Designing a minibinder for the molybdopterin synthase sulfur carrier subunit

The target is the sulfur carrier subunit of molybdopterin synthase from Paracoccaceae, a small protein involved in making the molybdenum cofactor.

Target sequence: MVEINLWSGLRRLAGDQVVIPVTGSTVRAILDALVAAHPALAPVIKAGVSVSVNGEIVTDLNAPVAETDEVYLIQRIKGG

The site spans a face of strands, the neighbouring loops and the C-terminal tail. The binder is helical and 85 residues long.

Starting binder: SLRAERLMKLFEKKIEKYRKRVEEAAKNGGSVEELKKIMEEFENDKEVKRLMKELKKLGMKKSFRAHFEFMDGFSNTLDEVKARQ

Backbone model:
Amino acid sequence: MVEINLWSGLRRLAGDQVVIPVTGSTVRAILDALVAAHPALAPVIKAGVSVSVNGEIVTDLNAPVAETDEVYLIQRIKGG
Amino acid sequence: SLRAERLMKLFEKKIEKYRKRVEEAAKNGGSVEELKKIMEEFENDKEVKRLMKELKKLGMKKSFRAHFEFMDGFSNTLDEVKARQ
């Protein structure tokens, strides 16, 4: 399973967990699995998050993700 | 390796400098816009970009965690400043 690291502000939306194991092999698949496991995260994910895979921000939702990859969700800082 | 450790220390120093700037701005009554300007400087800092790229090539995974912890800390501080406005 891929371990997704959530920023601390999401803890209460994820059952007080900040490391969520999910099944999936692309950025899209792991985000979908995360929302399926914790539906309260859906608005935050829909509003947009930055996904870091092994230290690189990944914008391609079809990008592959391996079980050994270090995946972080980073709050997107929007203007205004 | 010795090179990776040296670069990691430089990266940690850069992170710490930005972290302190964010904390000082927030402590001194800084605005959301002031904090966002500091983040923009961080995101456009060519030395930070270079260090992250090199540390990734050297397999120094601590840099991924350090970057994430800075972003998380910034988000918490930004939320606190937003709440008082």

All structures and binding outcomes here come from computation, with nothing measured at the bench. Each mutant is built from the baseline, the best design so far, and compared with it.

Up, down or flat: binding after N76E? Prediction: sharply down. Asn76, on the binder's fourth helix, hydrogen-bonds to target Ser8. Glutamate is longer, charged and unable to donate a hydrogen bond, which may matter here, since the mutant cannot be placed reliably on the target.

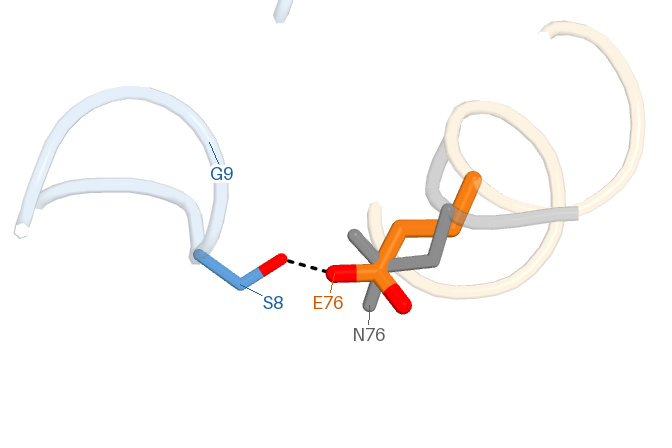
N76E beside target Ser8 and Gly9, with the old side chain gray, the new one orange and target residues blue. Each close-up shows one of several predicted models, with close polar atoms joined by dashes; the text goes by what most predictions agree on, which may be fewer bonds.

Following F68I, how does the binder compare with the baseline? Prediction: it binds much worse. Binder Phe68 nestles against target Leu6, Trp7 and Tyr72. The mutant has no dependable placement, suggesting that a smaller, branched side chain cannot replace a flat ring among these aromatics.

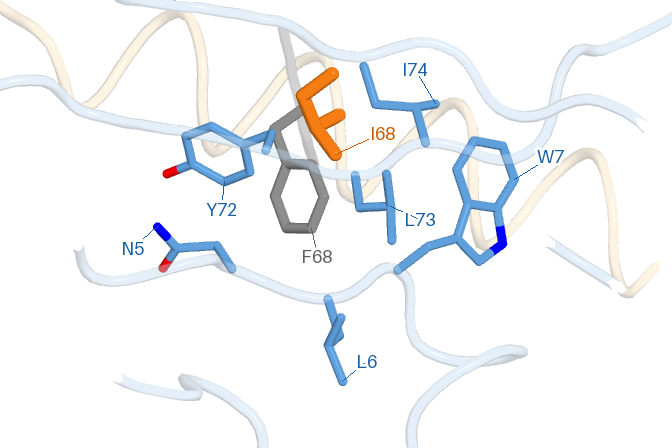
F68I near target Leu6, Trp7, Tyr72 and Ile74.

Would a mutant with E33F, F64R and L78V bind better or worse? Prediction: far worse. Binder Glu33 has no lasting contact, Phe64 covers target Asn54, Gly55 and Glu70, and Leu78 meets target Ile77. No convincing complex emerges. Lost hydrophobic surface is a plausible cause, but no single edit can be blamed.

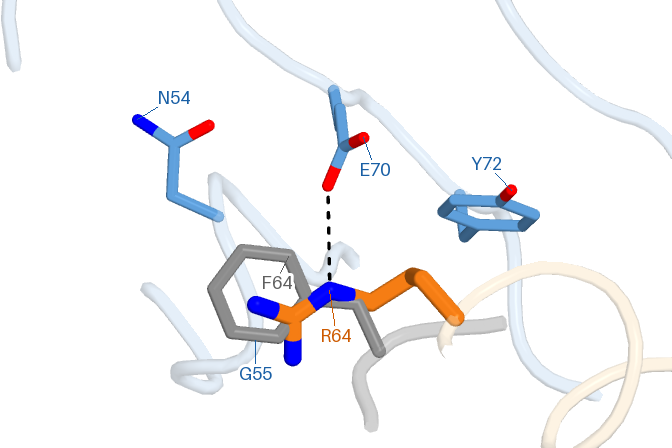
F64R near target Asn54, Gly55, Glu70 and Tyr72.

Are F64I and F74K together harmful or helpful? Prediction: very harmful, apparently. The binder gives up its ring over target Gly55 and puts a charge where Phe74 rests against the target's greasy Ile77. Either could explain why the docking becomes uncertain.

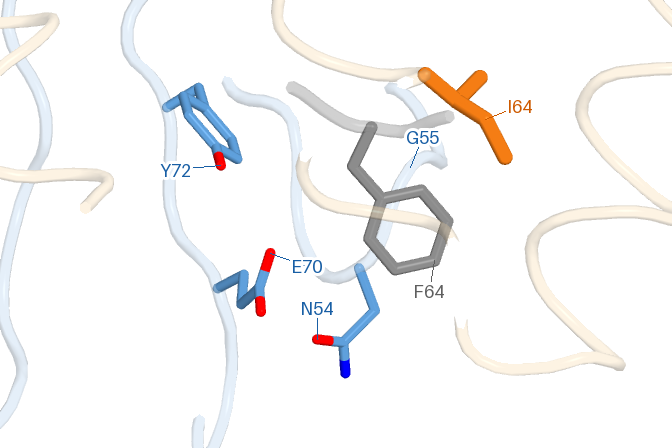
F64I laid onto the earlier pose, near target Asn54, Gly55, Glu70 and Tyr72.

Should K36A go into an affinity-maturation round? Prediction: not on this showing; it seems to undermine binding badly. Lys36, on the binder's second helix, lies along target Ile77 and hydrogen-bonds to the backbone of target Lys78. Alanine cannot make that bond, and in this background no reliable complex is found.

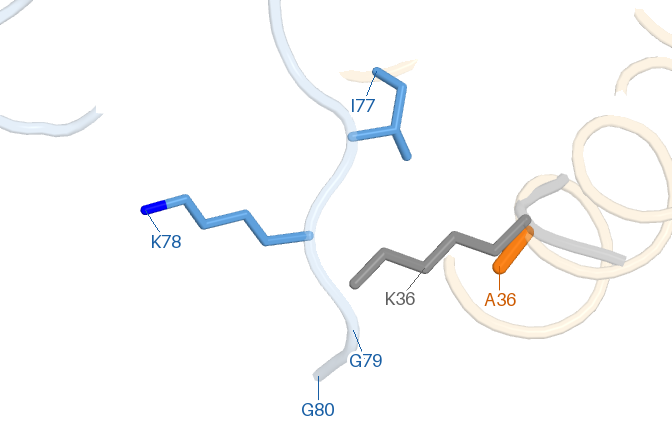
K36A laid onto the earlier pose, near target Ile77 through Gly80.

Where does binding go after F64W, N76E and L78Y? Prediction: sharply up. Binder Trp64 keeps the old ring's contacts and adds a hydrogen bond to target Glu70, as an indole NH can. Tyr78 stays against target Ile77, while Glu76 lets go of target Ser8.

Elsewhere, binder Arg65 gains a salt bridge to target Glu70, binder Lys56 switches from target Glu56 to the Asn54 backbone, and binder Lys36 loses its backbone bond. Since N76E did badly alone, the aromatic edits probably carry the gain. All three enter the baseline.

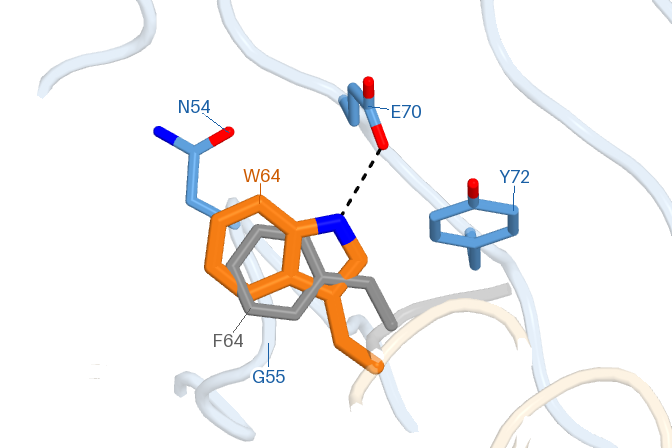
F64W near target Asn54, Gly55, Glu70 and Tyr72.

With M71L, how does the binder compare? Prediction: it binds much worse. Leucine touches target Ile74 just as methionine does, while binder Lys56 returns to target Glu56. The contacts hardly explain so large a loss; perhaps the flexible, unbranched methionine fits better.

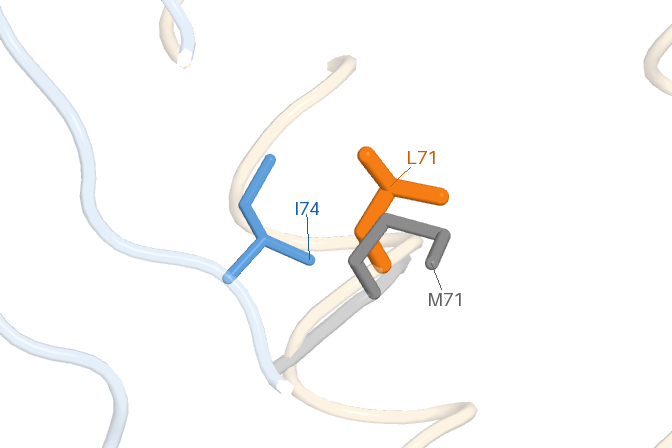
M71L beside target Ile74.

Before you order S75A, would you expect better or worse binding? Prediction: worse; binding drops steeply. Binder Ser75 touches and hydrogen-bonds to target Gln75. Alanine removes only the hydroxyl, yet the binder's position becomes doubtful, so that small polar group seems important.

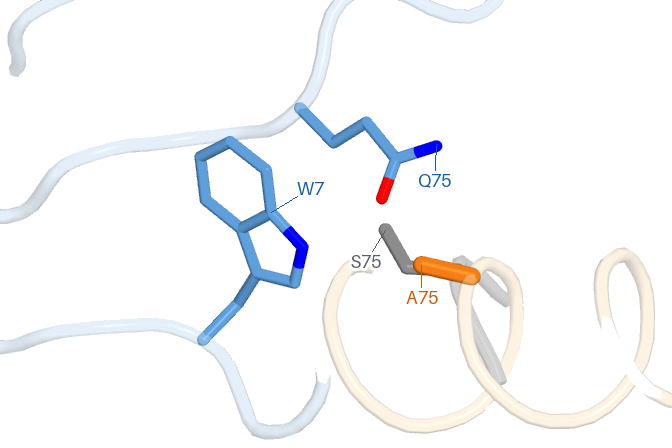
S75A near target Trp7 and Gln75.

Is pairing K36A with E76Q harmful or helpful? Prediction: helpful, apparently. Binder Gln76 restores a hydrogen bond to target Ser8, and binder Asp72 settles against that serine. Ala36 only grazes the target's tail. Lys36 had already lost its backbone bond, which may be why alanine is now tolerated. The neutral amide is the likelier source of the gain, though it is not tested alone. Both edits join the baseline.

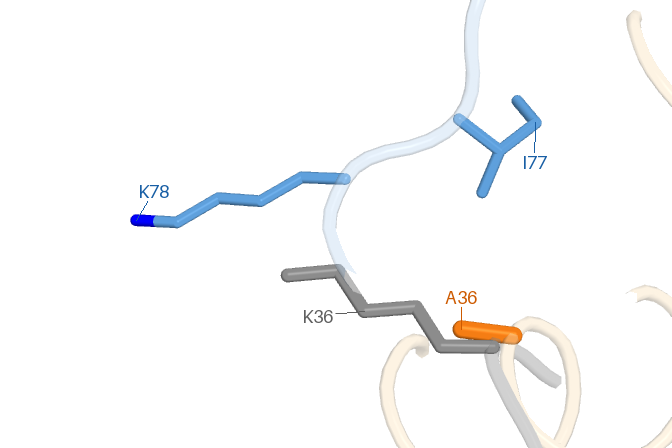
K36A near target Ile77 and Lys78.

Should W64F, S75N and A83K go forward together? Prediction: no; they seem to weaken binding severely. Phenylalanine cannot make binder Trp64's bond to target Glu70, asparagine may crowd Ser75's place by target Trp7 and Gln75, and binder Ala83 has no regular partner. The complex is too uncertain to separate their effects.

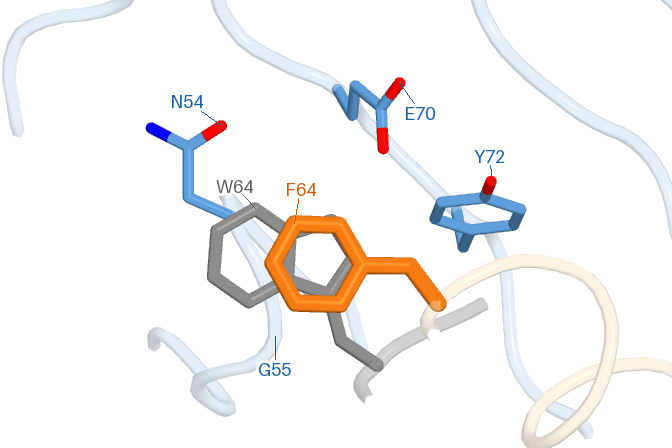
W64F near target Asn54, Gly55, Glu70 and Tyr72.

Up, down or flat after M71L and S75Q? Prediction: far down. The edits face target Ile74 and Gln75, and the mutant finds no trustworthy fit. M71L was already costly alone, so we learn little about glutamine.

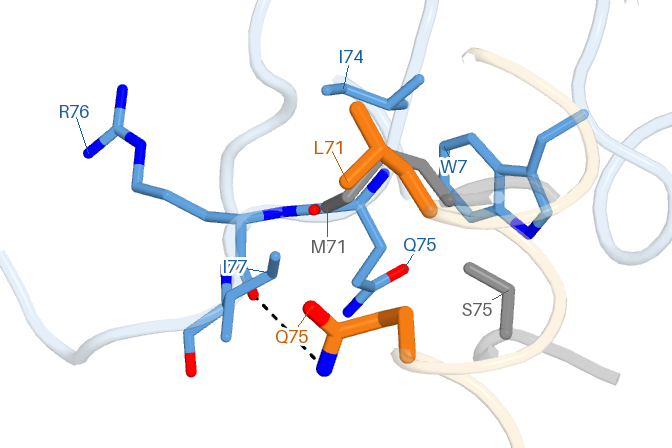
S75Q and M71L near target Trp7, Ile74, Gln75 and Ile77.

Following E43R, K61R and R65Y, how does the binder compare? Prediction: it binds much worse. Binder Arg43 merely brushes the tail, Arg61 takes over the salt bridge to target Glu70, and Tyr65 meets target Trp7 and hydrogen-bonds to Tyr72. But the binder shifts: its Trp64 loses the bond to target Glu70, its Phe68 leaves target Leu6, and its Asp72 leaves target Trp7. The new contacts apparently cannot repay those losses.

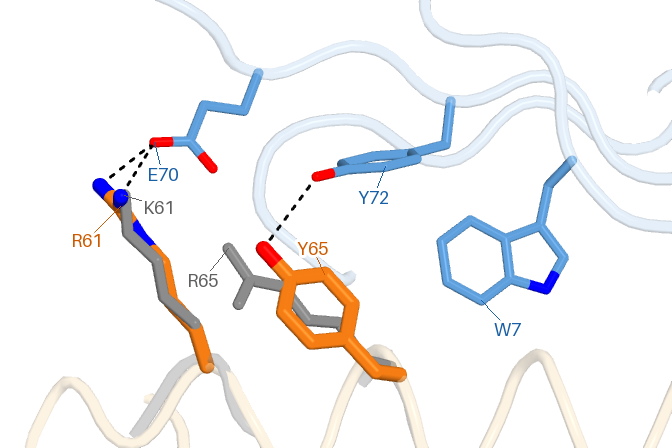
R65Y and K61R near target Trp7, Glu70 and Tyr72, with the old binder laid onto the new pose.

Would a mutant with R65A and F74M bind better or worse? Prediction: far worse. Binder Met74 still reaches target Ile77, but Ala65 cannot form a salt bridge to target Glu70, and binder Trp64 loses its bond there too. Releasing Glu70 is a plausible cause, although methionine may contribute.

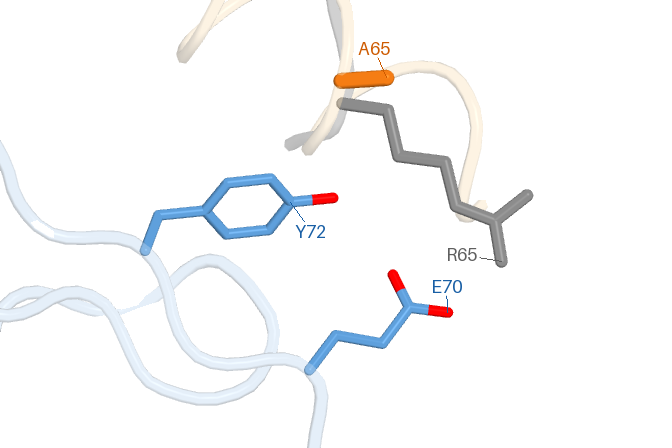
R65A near target Glu70 and Tyr72.

Are E40Y and K56Y harmful or helpful? Prediction: strongly harmful, apparently. Binder Glu40 skims target Gly79 and Gly80, while Lys56, on the third helix, bonds to the backbone of target Asn54. With tyrosines, the placement is unreliable. Added bulk or the lost lysine could be responsible.

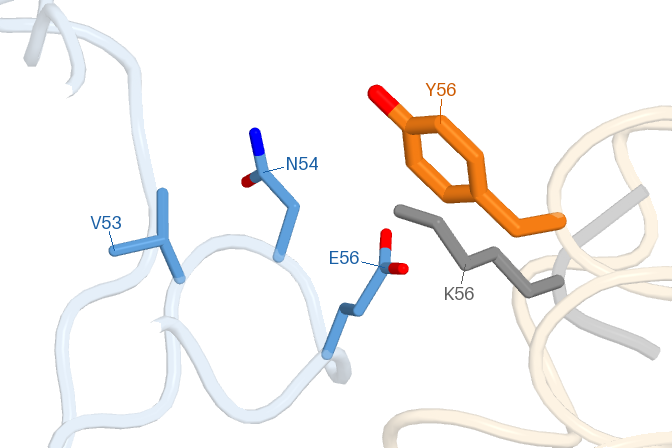
K56Y near target Val53, Asn54 and Glu56.

Does W64T belong in a maturation round? Prediction: no; it seems to reduce binding. Threonine touches target Gly55 and Tyr72 but gives up Asn54 and the bond to Glu70, and binder Arg65 loses its salt bridge. This single edit suggests that the large ring helps organize its neighbours.

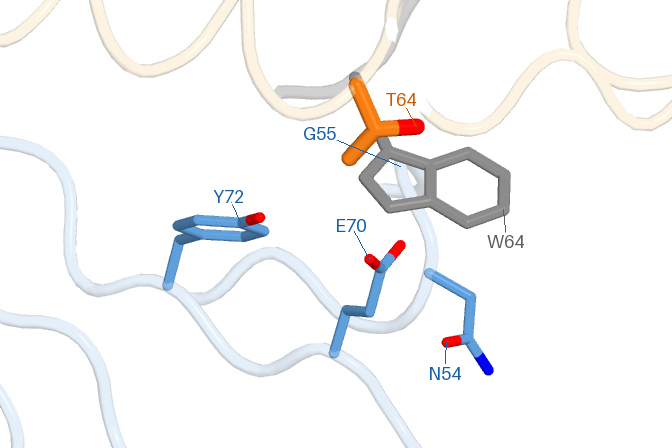
W64T near target Asn54, Gly55, Glu70 and Tyr72.

Which way does binding move after F74V? Prediction: up. Valine keeps the contact with target Ile77, while binder Val32 and Glu33 now meet target Gly79, and binder Ala36 meets target Lys78. A smaller hydrophobic side chain may let the tail settle against the second helix. This edit is kept.

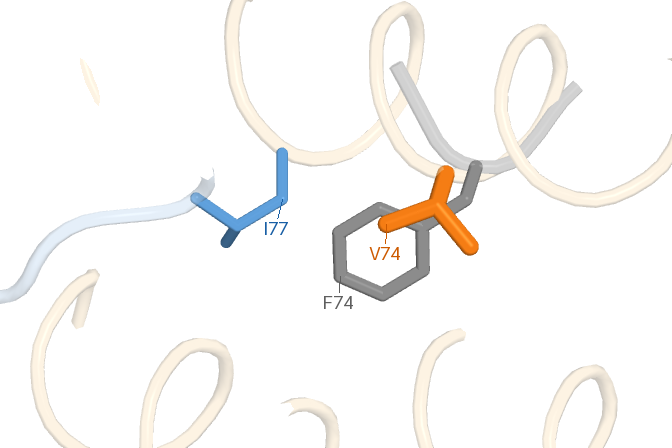
F74V beside target Ile77.

That mutant is the best overall, carrying K36A, F64W, F74V, N76Q and L78Y. Its interface is modelled with confidence, and it is predicted to bind far better than the starting design.

Final binder: SLRAERLMKLFEKKIEKYRKRVEEAAKNGGSVEELAKIMEEFENDKEVKRLMKELKKLGMKKSWRAHFEFMDGVSQTYDEVKARQ

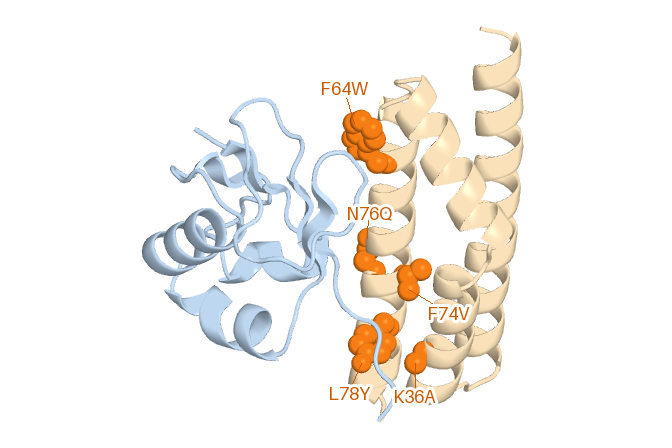
The final complex, with the target pale blue, the binder pale orange and side chains that differ from the start as orange spheres.

So what does this target want? The predictions favor a binder whose fourth helix carries most of the interface. It offers Trp64 and Arg65 to target Glu70, the ring of Phe68 to target Leu6, Trp7 and Tyr72, and flexible Met71 to target Ile74. Polar partners complete that face: small Ser75 for target Gln75, and Asp72 with a neutral amide at position 76 for target Ser8. From the third helix, Lys56 holds the target's Asn54 backbone.

Around target Ile77, the predictions favor nonpolar surface from binder Met39, compact Val74 and Tyr78, with the end of the tail lying against the second helix. They argue against shrinking binder position 64 or 68, branching 71, removing the hydroxyl at 75, or relying on glutamate at 76. Replacing Arg65 or Lys56 also looks risky, though each was changed only alongside other edits. Background matters too: K36A is predicted to be costly in the starting design, yet it is part of the best one.